Reading a small binder against a YwqH-like protein, one replacement at a time

The target is a YwqH-like family protein from Halobacillus, and its sequence is: MVENEYLIRSLTSDIWSLHNRMQSNMEDISRLEQAKFNILNEQDELAIQKRLVFEPELSPGTWTGKHSTEFLNIRSDIEQAYTNIINGRVESLLERITSEISRLQNVNASLSHSLESKQSQIDSMNNN
The binder starts out as this 64-residue chain: MKKLIKAFENLGFLKRLKAAVEVLKKQDSDDDEDSKGFKKEIEKAEEEIEELIELLEKYIEAIQ

Folding the sequences together gives this model.
Amino acid sequence: MVENEYLIRSLTSDIWSLHNRMQSNMEDISRLEQAKFNILNEQDELAIQKRLVFEPELSPGTWTGKHSTEFLNIRSDIEQAYTNIINGRVESLLERITSEISRLQNVNASLSHSLESKQSQIDSMNNN
Amino acid sequence: MKKLIKAFENLGFLKRLKAAVEVLKKQDSDDDEDSKGFKKEIEKAEEEIEELIELLEKYIEAIQ
Repeated sequence: MVENEYLIRSLTSDIWSLHNRMQSNMEDISRLEQAKFNILNEQDELAIQKRLVFEPELSPGTWTGKHSTEFLNIRSDIEQAYTNIINGRVESLLERITSEISRLQNVNASLSHSLESKQSQIDSMNNN
Repeated sequence: MKKLIKAFENLGFLKRLKAAVEVLKKQDSDDDEDSKGFKKEIEKAEEEIEELIELLEKYIEAIQ
């Protein structure tokens, strides 16, 4: 009698803890999905607009002296950085975000299984 | 003029990209050890985006 009440109280506490962890994970998943969506949108915009860096110069004869060389070096550095970020870093980050979402979903599947098991134990005790 | 307008547009997109990446830091959980590796990847991405922002700002200065 008293032992059953203690066990039911303990299982109920466990279920509450599992539920809170699952809810926290769902909030993390939601924030990751939002960030992924926003990152994809900005990646698309940058890919469309990057022609600024690759567009040919249209002002003939304005590039003279050593300032023209420094300008071309800056432009080359920008072109390389754009490529590295859009095609490398952002793609890697998007893959990691997707993997983290999947990991959290798998953790929640496991927590849900544990919660169901504990609820079944409580139900069995109540039904005799 | 056209290049300057596009440079400012790209600066805006990069700043928004950086902000979107920074949102990922708010996902930080002290209970998850795999999150430490992810947090470092986020910080590295932020640093690279900030470096490109700085390069684009130098480019804008050069064409003004």

Every structure and every effect described here is computed: each verdict comes from a structure prediction model's view of the interface, and no experiment has confirmed any of them.

How would binding to the target shift if the binder took on D32S, L56I and Y59G together? Asp32 sits in the loop between the binder's two helices and has no steady partner on the target. Leu56 and Tyr59 lie late in the second helix. Leu56 only grazes the target's Ile78 and Tyr82, while Tyr59 rests against Phe71, Ile74 and Ile78.

It would probably strengthen, so this mutant becomes the incumbent. Ile56 now settles against Ile78, and Gly59 hardly meets the target at all. Yet Leu4 and Phe8, on the binder's first helix, gain contact with Phe71, and Met1 gains Trp63. Losing the bulky tyrosine may free room for those nonpolar side chains, though the three replacements can't be told apart here.

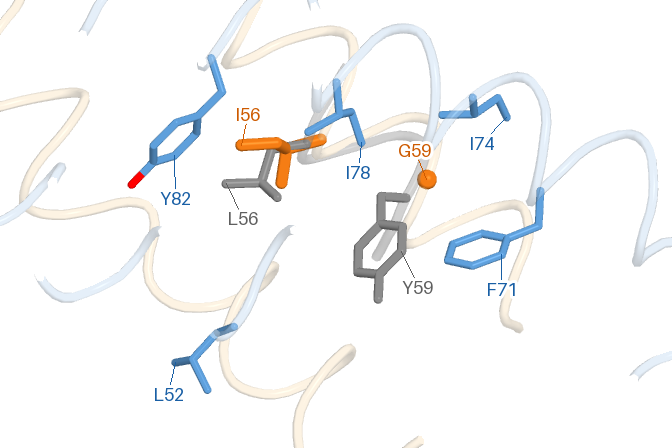
Close-up of Y59G and L56I near the target's Leu52, Phe71, Ile74, Ile78 and Tyr82, with the old side chains in gray, the new ones in orange and the target's residues in blue. Only one of the repeated predictions is pictured each time, with dashes for its possible hydrogen bonds; only those that persist from model to model count as bonds in the text.

Real talk, is the pair I49V and L55Y bad news for binding? Both positions are on the second helix. In the incumbent, Ile49 lightly touches the target's Ile85, and Leu55 lies against Asp77 and Ile78.

Yes, binding is predicted to suffer badly, and the incumbent stays. The model no longer settles on a trustworthy arrangement of the two proteins, so there are no new contacts to read. Nor can the loss be pinned on either replacement.

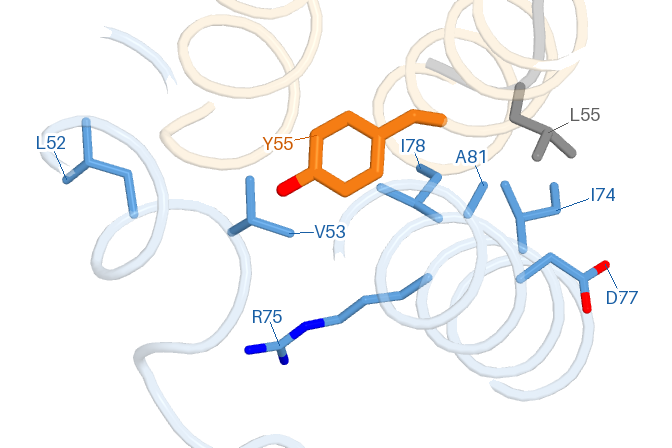
Close-up of L55Y, with the mutant laid onto the earlier design's pose, near the target's Leu52, Val53, Ile74, Arg75, Asp77, Ile78 and Ala81.

Is the R16K mutant worth pursuing for binding? Arg16, midway along the first helix, lies against the target's Glu42 and forms a salt bridge with it. Lysine would keep the positive charge.

No, it is expected to bind worse, and the incumbent holds its place. The predicted pose is too uncertain to show what Lys16 does. Since the charge is unchanged, the sign of the charge alone seems not to be enough here; arginine's larger head group may matter.

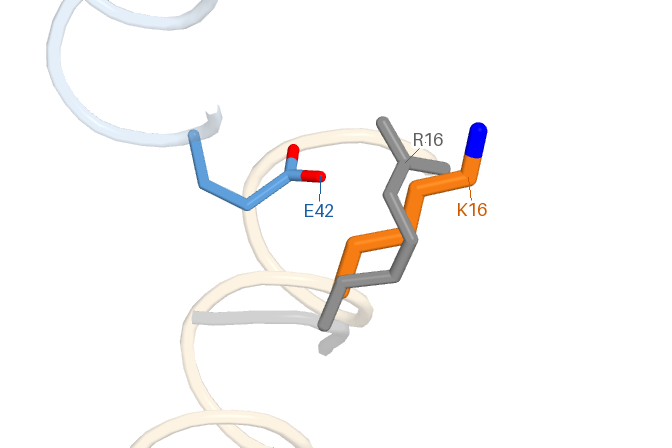
Close-up of R16K near the target's Glu42.

Is the I56V mutant worse at binding than the incumbent? Ile56, which arrived with the first mutant, rests against the target's Ile78. Valine is also nonpolar but slightly smaller.

No, it is predicted to be better, and Val56 is carried forward. The surprise is that Val56 touches Ile78 more lightly than Ile56 did. The contacts therefore don't explain the gain, though they do show that a fuller contact isn't always a better one.

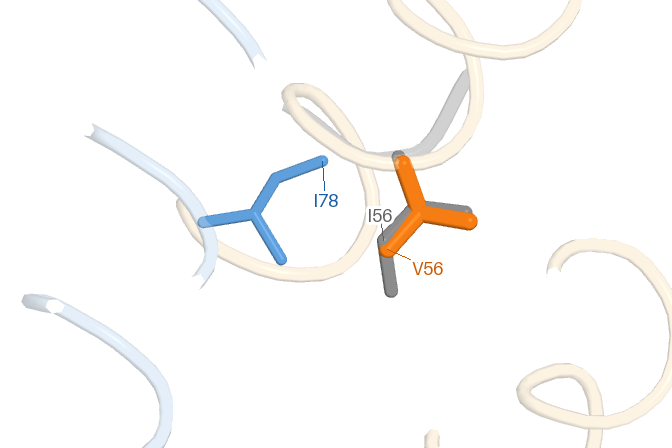
Close-up of I56V near the target's Ile78.

In which direction do F38L and A62M push binding? Phe38, early in the second helix, sits among the target's Leu32, Arg96, Ile97 and Glu100. Ala62, near the helix's end, touches Phe71.

Downward, by the model's estimate, so neither is kept. Leu38 holds on to Arg96, Ile97 and Glu100 but loses Leu32. Met62 reaches further than alanine did, meeting Glu70 and Ile74 as well as Phe71. Elsewhere, Asp34's backbone hydrogen bond to Arg96 disappears, as does Glu48's hydrogen bond to Asn84. Those losses may outweigh the extra reach of methionine, but the pair leaves open which replacement is responsible.

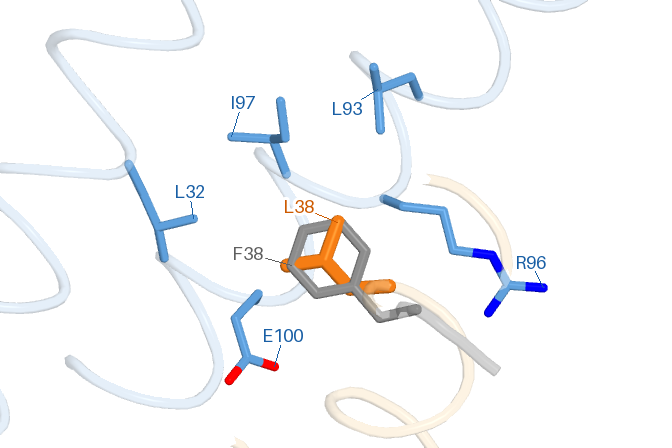
Close-up of F38L near the target's Leu32, Leu93, Arg96, Ile97 and Glu100.

Will D34E and K44E let the binder engage the target more strongly? Both residues are on the second helix. Asp34 makes a hydrogen bond to the target's Arg96 through its backbone. Lys44 lies against Arg89, which puts two positive charges side by side.

Yes, more strongly, according to the prediction, and the incumbent now carries both. Glu34 keeps the backbone hydrogen bond, while Glu44 forms a salt bridge with Arg89. Trading a clash of like charges for an attraction is a plausible source of the gain, although D34E came along with it.

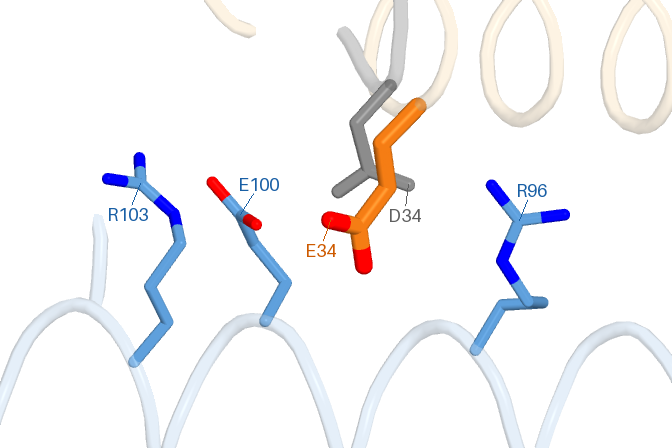
Close-up of D34E near the target's Arg96, Glu100 and Arg103.

How would binding shift if the binder took on F13Q, E44K and A62M? Phe13, on the first helix, lies against the target's Glu45, Leu46 and Gln49. Glu44 holds its salt bridge with Arg89, and Ala62 touches Phe71.

It would likely weaken a great deal, and the incumbent stays. Gln13 keeps only Leu46, Lys44 is back beside Arg89 with a matching charge, and Met62 again spreads over Glu70, Phe71 and Ile74. Meanwhile Leu4 and Phe8 lose their hold on Phe71. The renewed repulsion at Arg89 probably contributes, but three replacements share the blame.

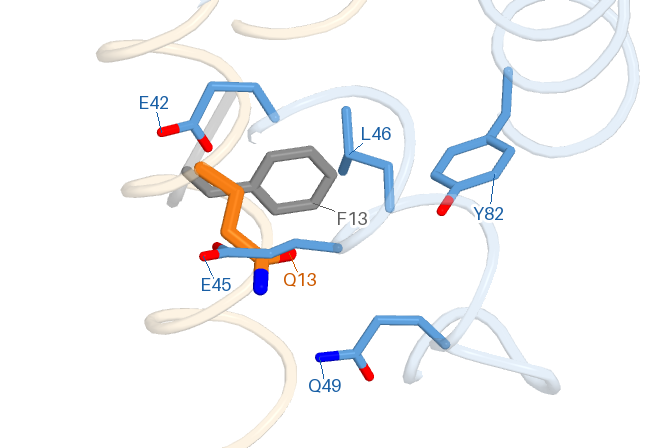
Close-up of F13Q near the target's Glu42, Glu45, Leu46, Gln49 and Tyr82.

Real talk, is F13M with E41D bad news for binding? Phe13 has the same three neighbors as before. Glu41, on the second helix, forms a salt bridge with the target's Arg96, lies against it, and hydrogen-bonds to Ser92.

Yes, predicted binding suffers severely, and both are dropped. Met13 touches the same three residues as Phe13, so that contact list explains nothing. Asp41 keeps the salt bridge but gives up Ser92 and the closer contact with Arg96. Its shorter side chain may be part of the trouble.

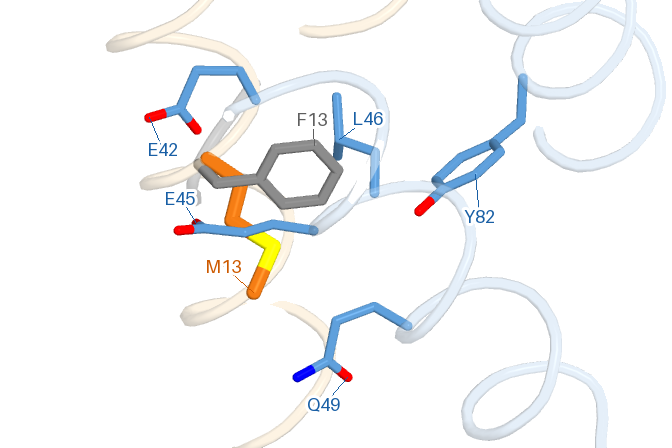
Close-up of F13M near the target's Glu42, Glu45, Leu46, Gln49 and Tyr82.

Is the mutant with N10F and R16T worth pursuing for binding? Both positions are on the first helix. Asn10 only brushes the target's Gln49 and Leu52, while Arg16 has its salt bridge with Glu42.

No, it is predicted to bind far worse, and the incumbent remains. Phe10 does find Ile78 and Tyr82, and Thr16 meets Asn38, Ile39 and Glu42, with a hydrogen bond to the last. But the whole binder shifts, and Leu4 and Phe8 come away from Phe71. Threonine has no charge to offer Glu42, which may account for some of the loss; Phe10's share is unknown.

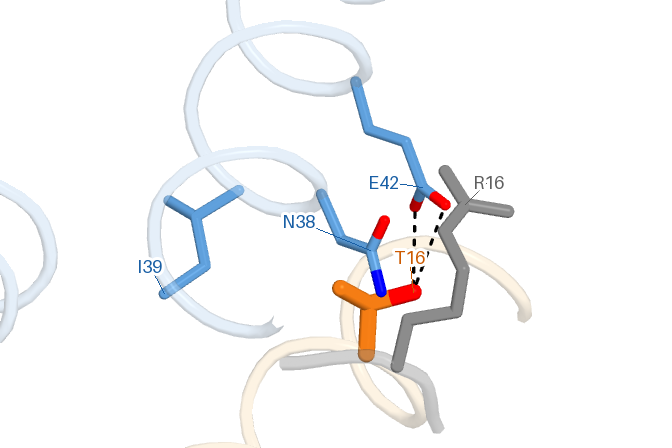
Close-up of R16T, with the old binder laid onto the new pose, near the target's Asn38, Ile39 and Glu42.

Is the mutant with M1R and K26R worse at binding than the incumbent? Met1, at the very start of the chain, rests on the target's Trp63. Lys26, at the end of the first helix, just reaches Arg31.

Yes, far worse by prediction, so the incumbent keeps both original residues. Arg1 has no steady contact with the target, and Arg26 meets Arg31 as faintly as Lys26 did. The lost nonpolar contact at Trp63 is the clearer change and may be the costlier one, but the two replacements were not separated.

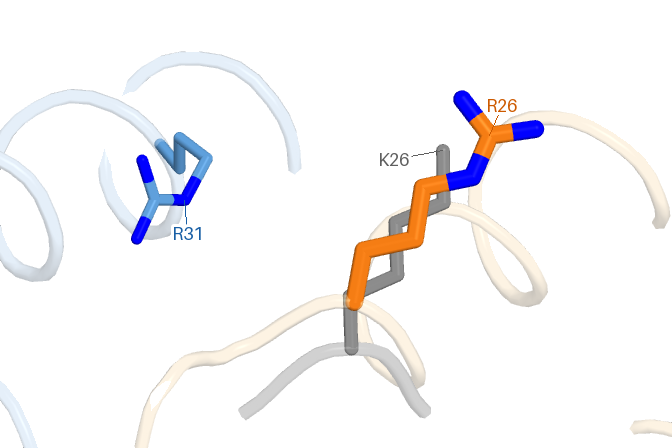
Close-up of K26R near the target's Arg31.

In which direction do L4M, F13Y and Q64R push binding? Leu4 lies on the target's Phe71 near the start of the first helix. Phe13 still sits against Glu45, Leu46 and Gln49. Gln64, the last residue of the binder, has no steady partner.

Sharply downward, the model suggests, and none is kept. Met4 loses Phe71, and Ala62 loses it too. Tyr13 keeps all of Phe13's neighbors and even adds a hydrogen bond to Glu45, while Arg64 finds nothing. The loosened nonpolar contact around Phe71 may be what hurts, though the trio can't settle it.

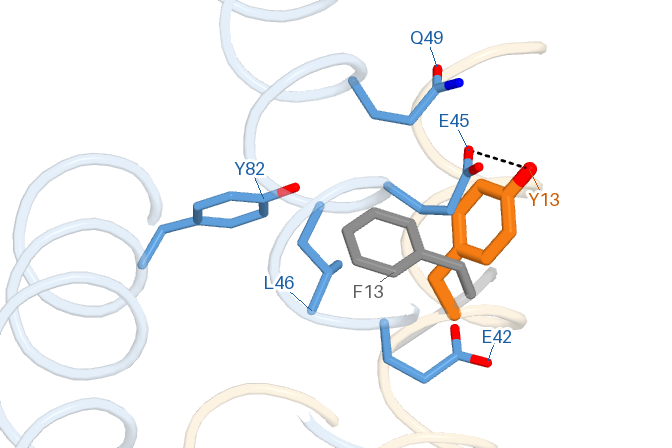
Close-up of F13Y near the target's Glu42, Glu45, Leu46, Gln49 and Tyr82.

Will M1I, G37H and F38L let the binder engage the target more strongly? Met1 rests on Trp63. Gly37, near the start of the second helix, grazes Arg96. Beside it, Phe38 touches Arg96, Ile97 and Glu100 in the incumbent.

No, much less strongly, by prediction, and the incumbent is unchanged. Ile1 still meets Trp63, Leu38 keeps all three of Phe38's neighbors, and His37 even gains a hydrogen bond to Arg96. On the other side of the ledger, Glu34's backbone hydrogen bond to Arg96 is gone. Histidine's bulk in place of glycine may disturb this stretch, but the contacts don't prove it.

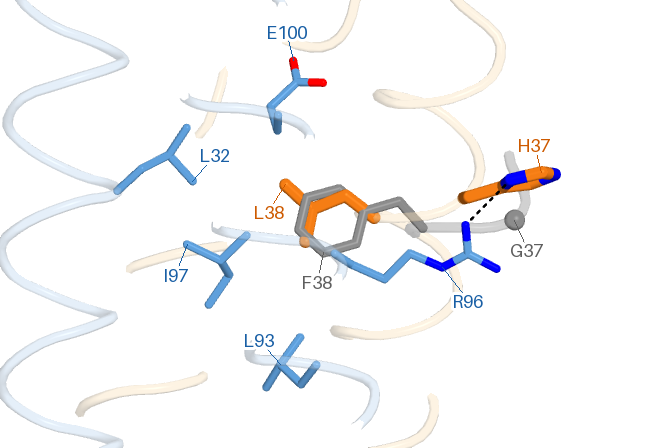
Close-up of F38L and G37H near the target's Leu32, Leu93, Arg96, Ile97 and Glu100.

How would binding shift if the binder took on M1I and L17Y? Met1 is again the residue on Trp63. Leu17, in the middle of the first helix, lies against the target's Ile39 and Glu42.

It would likely weaken strongly, and the incumbent stands. Ile1 keeps Trp63. Tyr17 keeps Ile39 and Glu42 and adds Ile85 and Val90, but Val21, one turn further along, loses both Ile39 and Leu93. Tyrosine's size may crowd out its neighbor, although M1I is also in play.

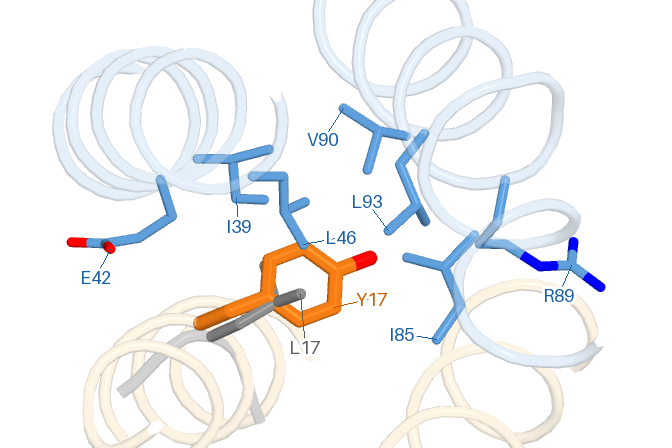
Close-up of L17Y near the target's Ile39, Glu42, Leu46, Ile85, Arg89, Val90 and Leu93.

Real talk, is K26Q bad news for binding? Lys26 barely meets the target's Arg31, and both are positively charged. Glutamine is polar but neutral.

No, it's neutral news: predicted binding is about the same, and the incumbent keeps Lys26. Gln26 does rest more fully against Arg31. Removing a like charge might have been expected to help, but at this edge of the interface it seems to count for little.

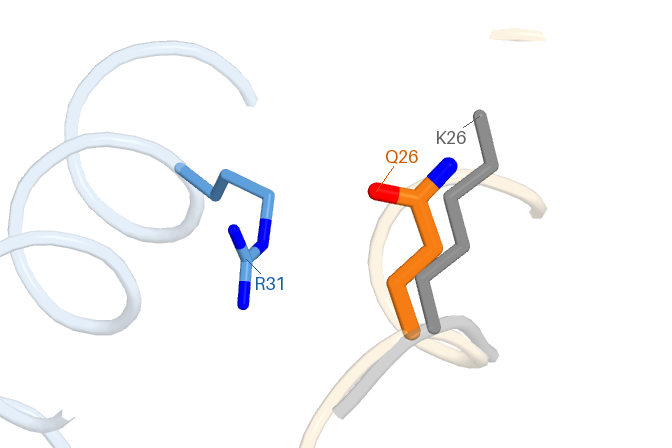
Close-up of K26Q near the target's Arg31.

Is the G59E mutant worth pursuing for binding? Gly59 only skims the target's Phe71 and Ile74, and here it is the sole replacement.

No, it is predicted to bind far worse, so glycine stays. Glu59 lands against Ile78, while Leu4 and Phe8 lose Phe71, and Phe8 loses Ile78 as well. A larger, charged side chain probably intrudes on a nonpolar pocket that the first helix would otherwise fill.

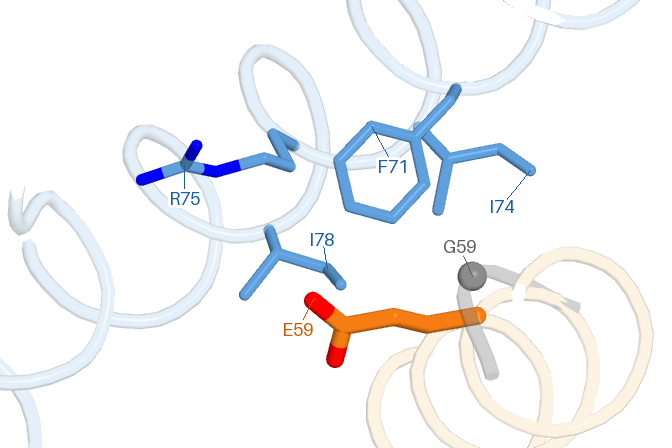
Close-up of G59E near the target's Phe71, Ile74, Arg75 and Ile78.

Is the mutant with E48M and G59W worse at binding than the incumbent? Glu48, on the second helix, forms a salt bridge with the target's Arg89, hydrogen-bonds to Asn84 and lies against Ile85. Gly59 skims Phe71 and Ile74.

Yes, far worse by prediction, and the incumbent survives. No reliable pose emerges, so the new side chains can't be placed. Methionine cannot carry the charge that pairs with Arg89, which may be one cause, but Trp59 could be another.

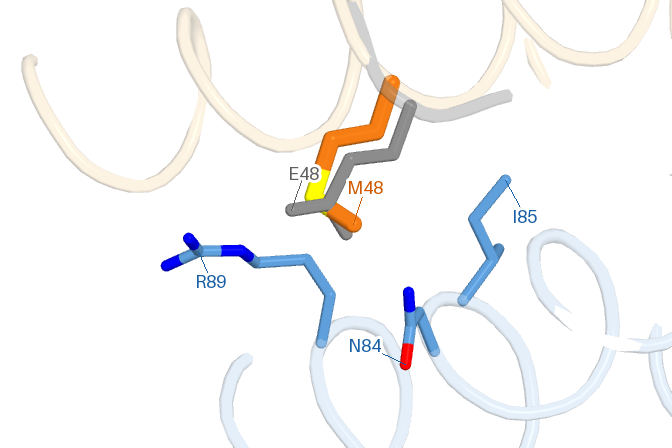
Close-up of E48M near the target's Asn84, Ile85 and Arg89.

In which direction do N10G and F38L push binding? Asn10 only brushes the target's Gln49 and Leu52 from the first helix. Phe38 sits against Arg96, Ile97 and Glu100.

Upward, the model predicts, and both are carried forward. Gly10 still grazes Leu52, and Leu38 keeps the same three neighbors as Phe38. Around them, Leu11 gains Leu52, Leu24 gains Leu32, and Asp30 forms a salt bridge with Arg103, while Glu34's backbone hydrogen bond to Arg96 is lost. With a smaller residue at 10, nearby nonpolar side chains may settle closer, but the pair hides each one's share.

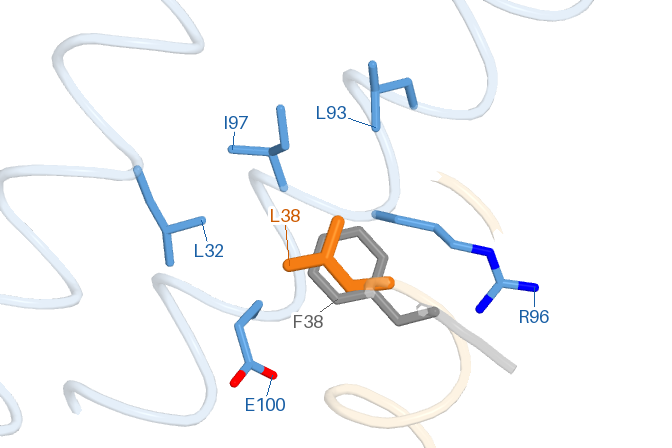
Close-up of F38L near the target's Leu32, Leu93, Arg96, Ile97 and Glu100.

That last mutant is the overall best, predicted to bind far better than the starting chain. It differs from the start by N10G, D32S, D34E, F38L, K44E, L56V and Y59G, and its sequence is: MKKLIKAFEGLGFLKRLKAAVEVLKKQDSDDSEESKGLKKEIEEAEEEIEELIELVEKGIEAIQ

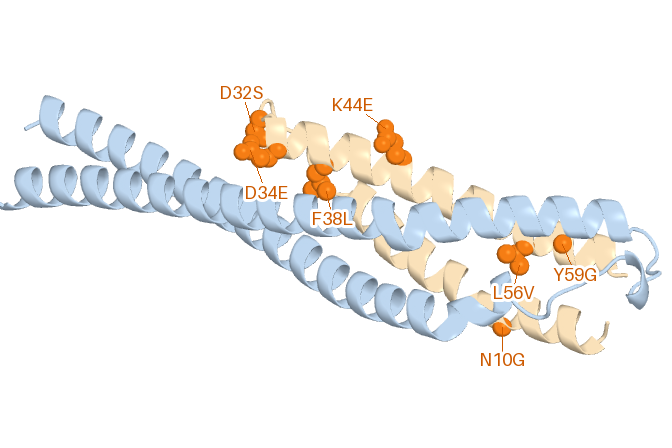
The whole final complex, with the target in pale blue, the binder in pale orange and the side chains that differ from the start as orange spheres.

So what does this target want from a binder? The predictions favor a nonpolar face on the first helix. Leu4 and Phe8 cover the target's Phe71, and several of the heavy losses coincide with that contact breaking. Further along, Phe13 and Leu17 look worth keeping: glutamine, methionine and tyrosine all fail at 13, and tyrosine fails at 17, though always in company. Arg16 answers Glu42, and even lysine alone is predicted to be a poor substitute. Met1 suits Trp63; isoleucine keeps that contact, yet appears only in losing combinations.

The second helix is favored when it turns negative charge toward the target's arginines. Glu41 serves Arg89 and Arg96, while Glu44 and Glu48 serve Arg89. A positive residue at 44 looks unwise, although both trials there included other replacements.

Small side chains also have their place. Glycine at 59 seems to leave space for the first helix, glutamate alone is harmful there, and tryptophan fails in company. Valine at 56 beats isoleucine despite a lighter touch. Position 38 remains ambiguous, since leucine appears in both losing and winning combinations, and position 26 seems tolerant. Above all, the predictions warn against counting contacts: a replacement can gain a neighbor of its own and still cost the binder its grip elsewhere.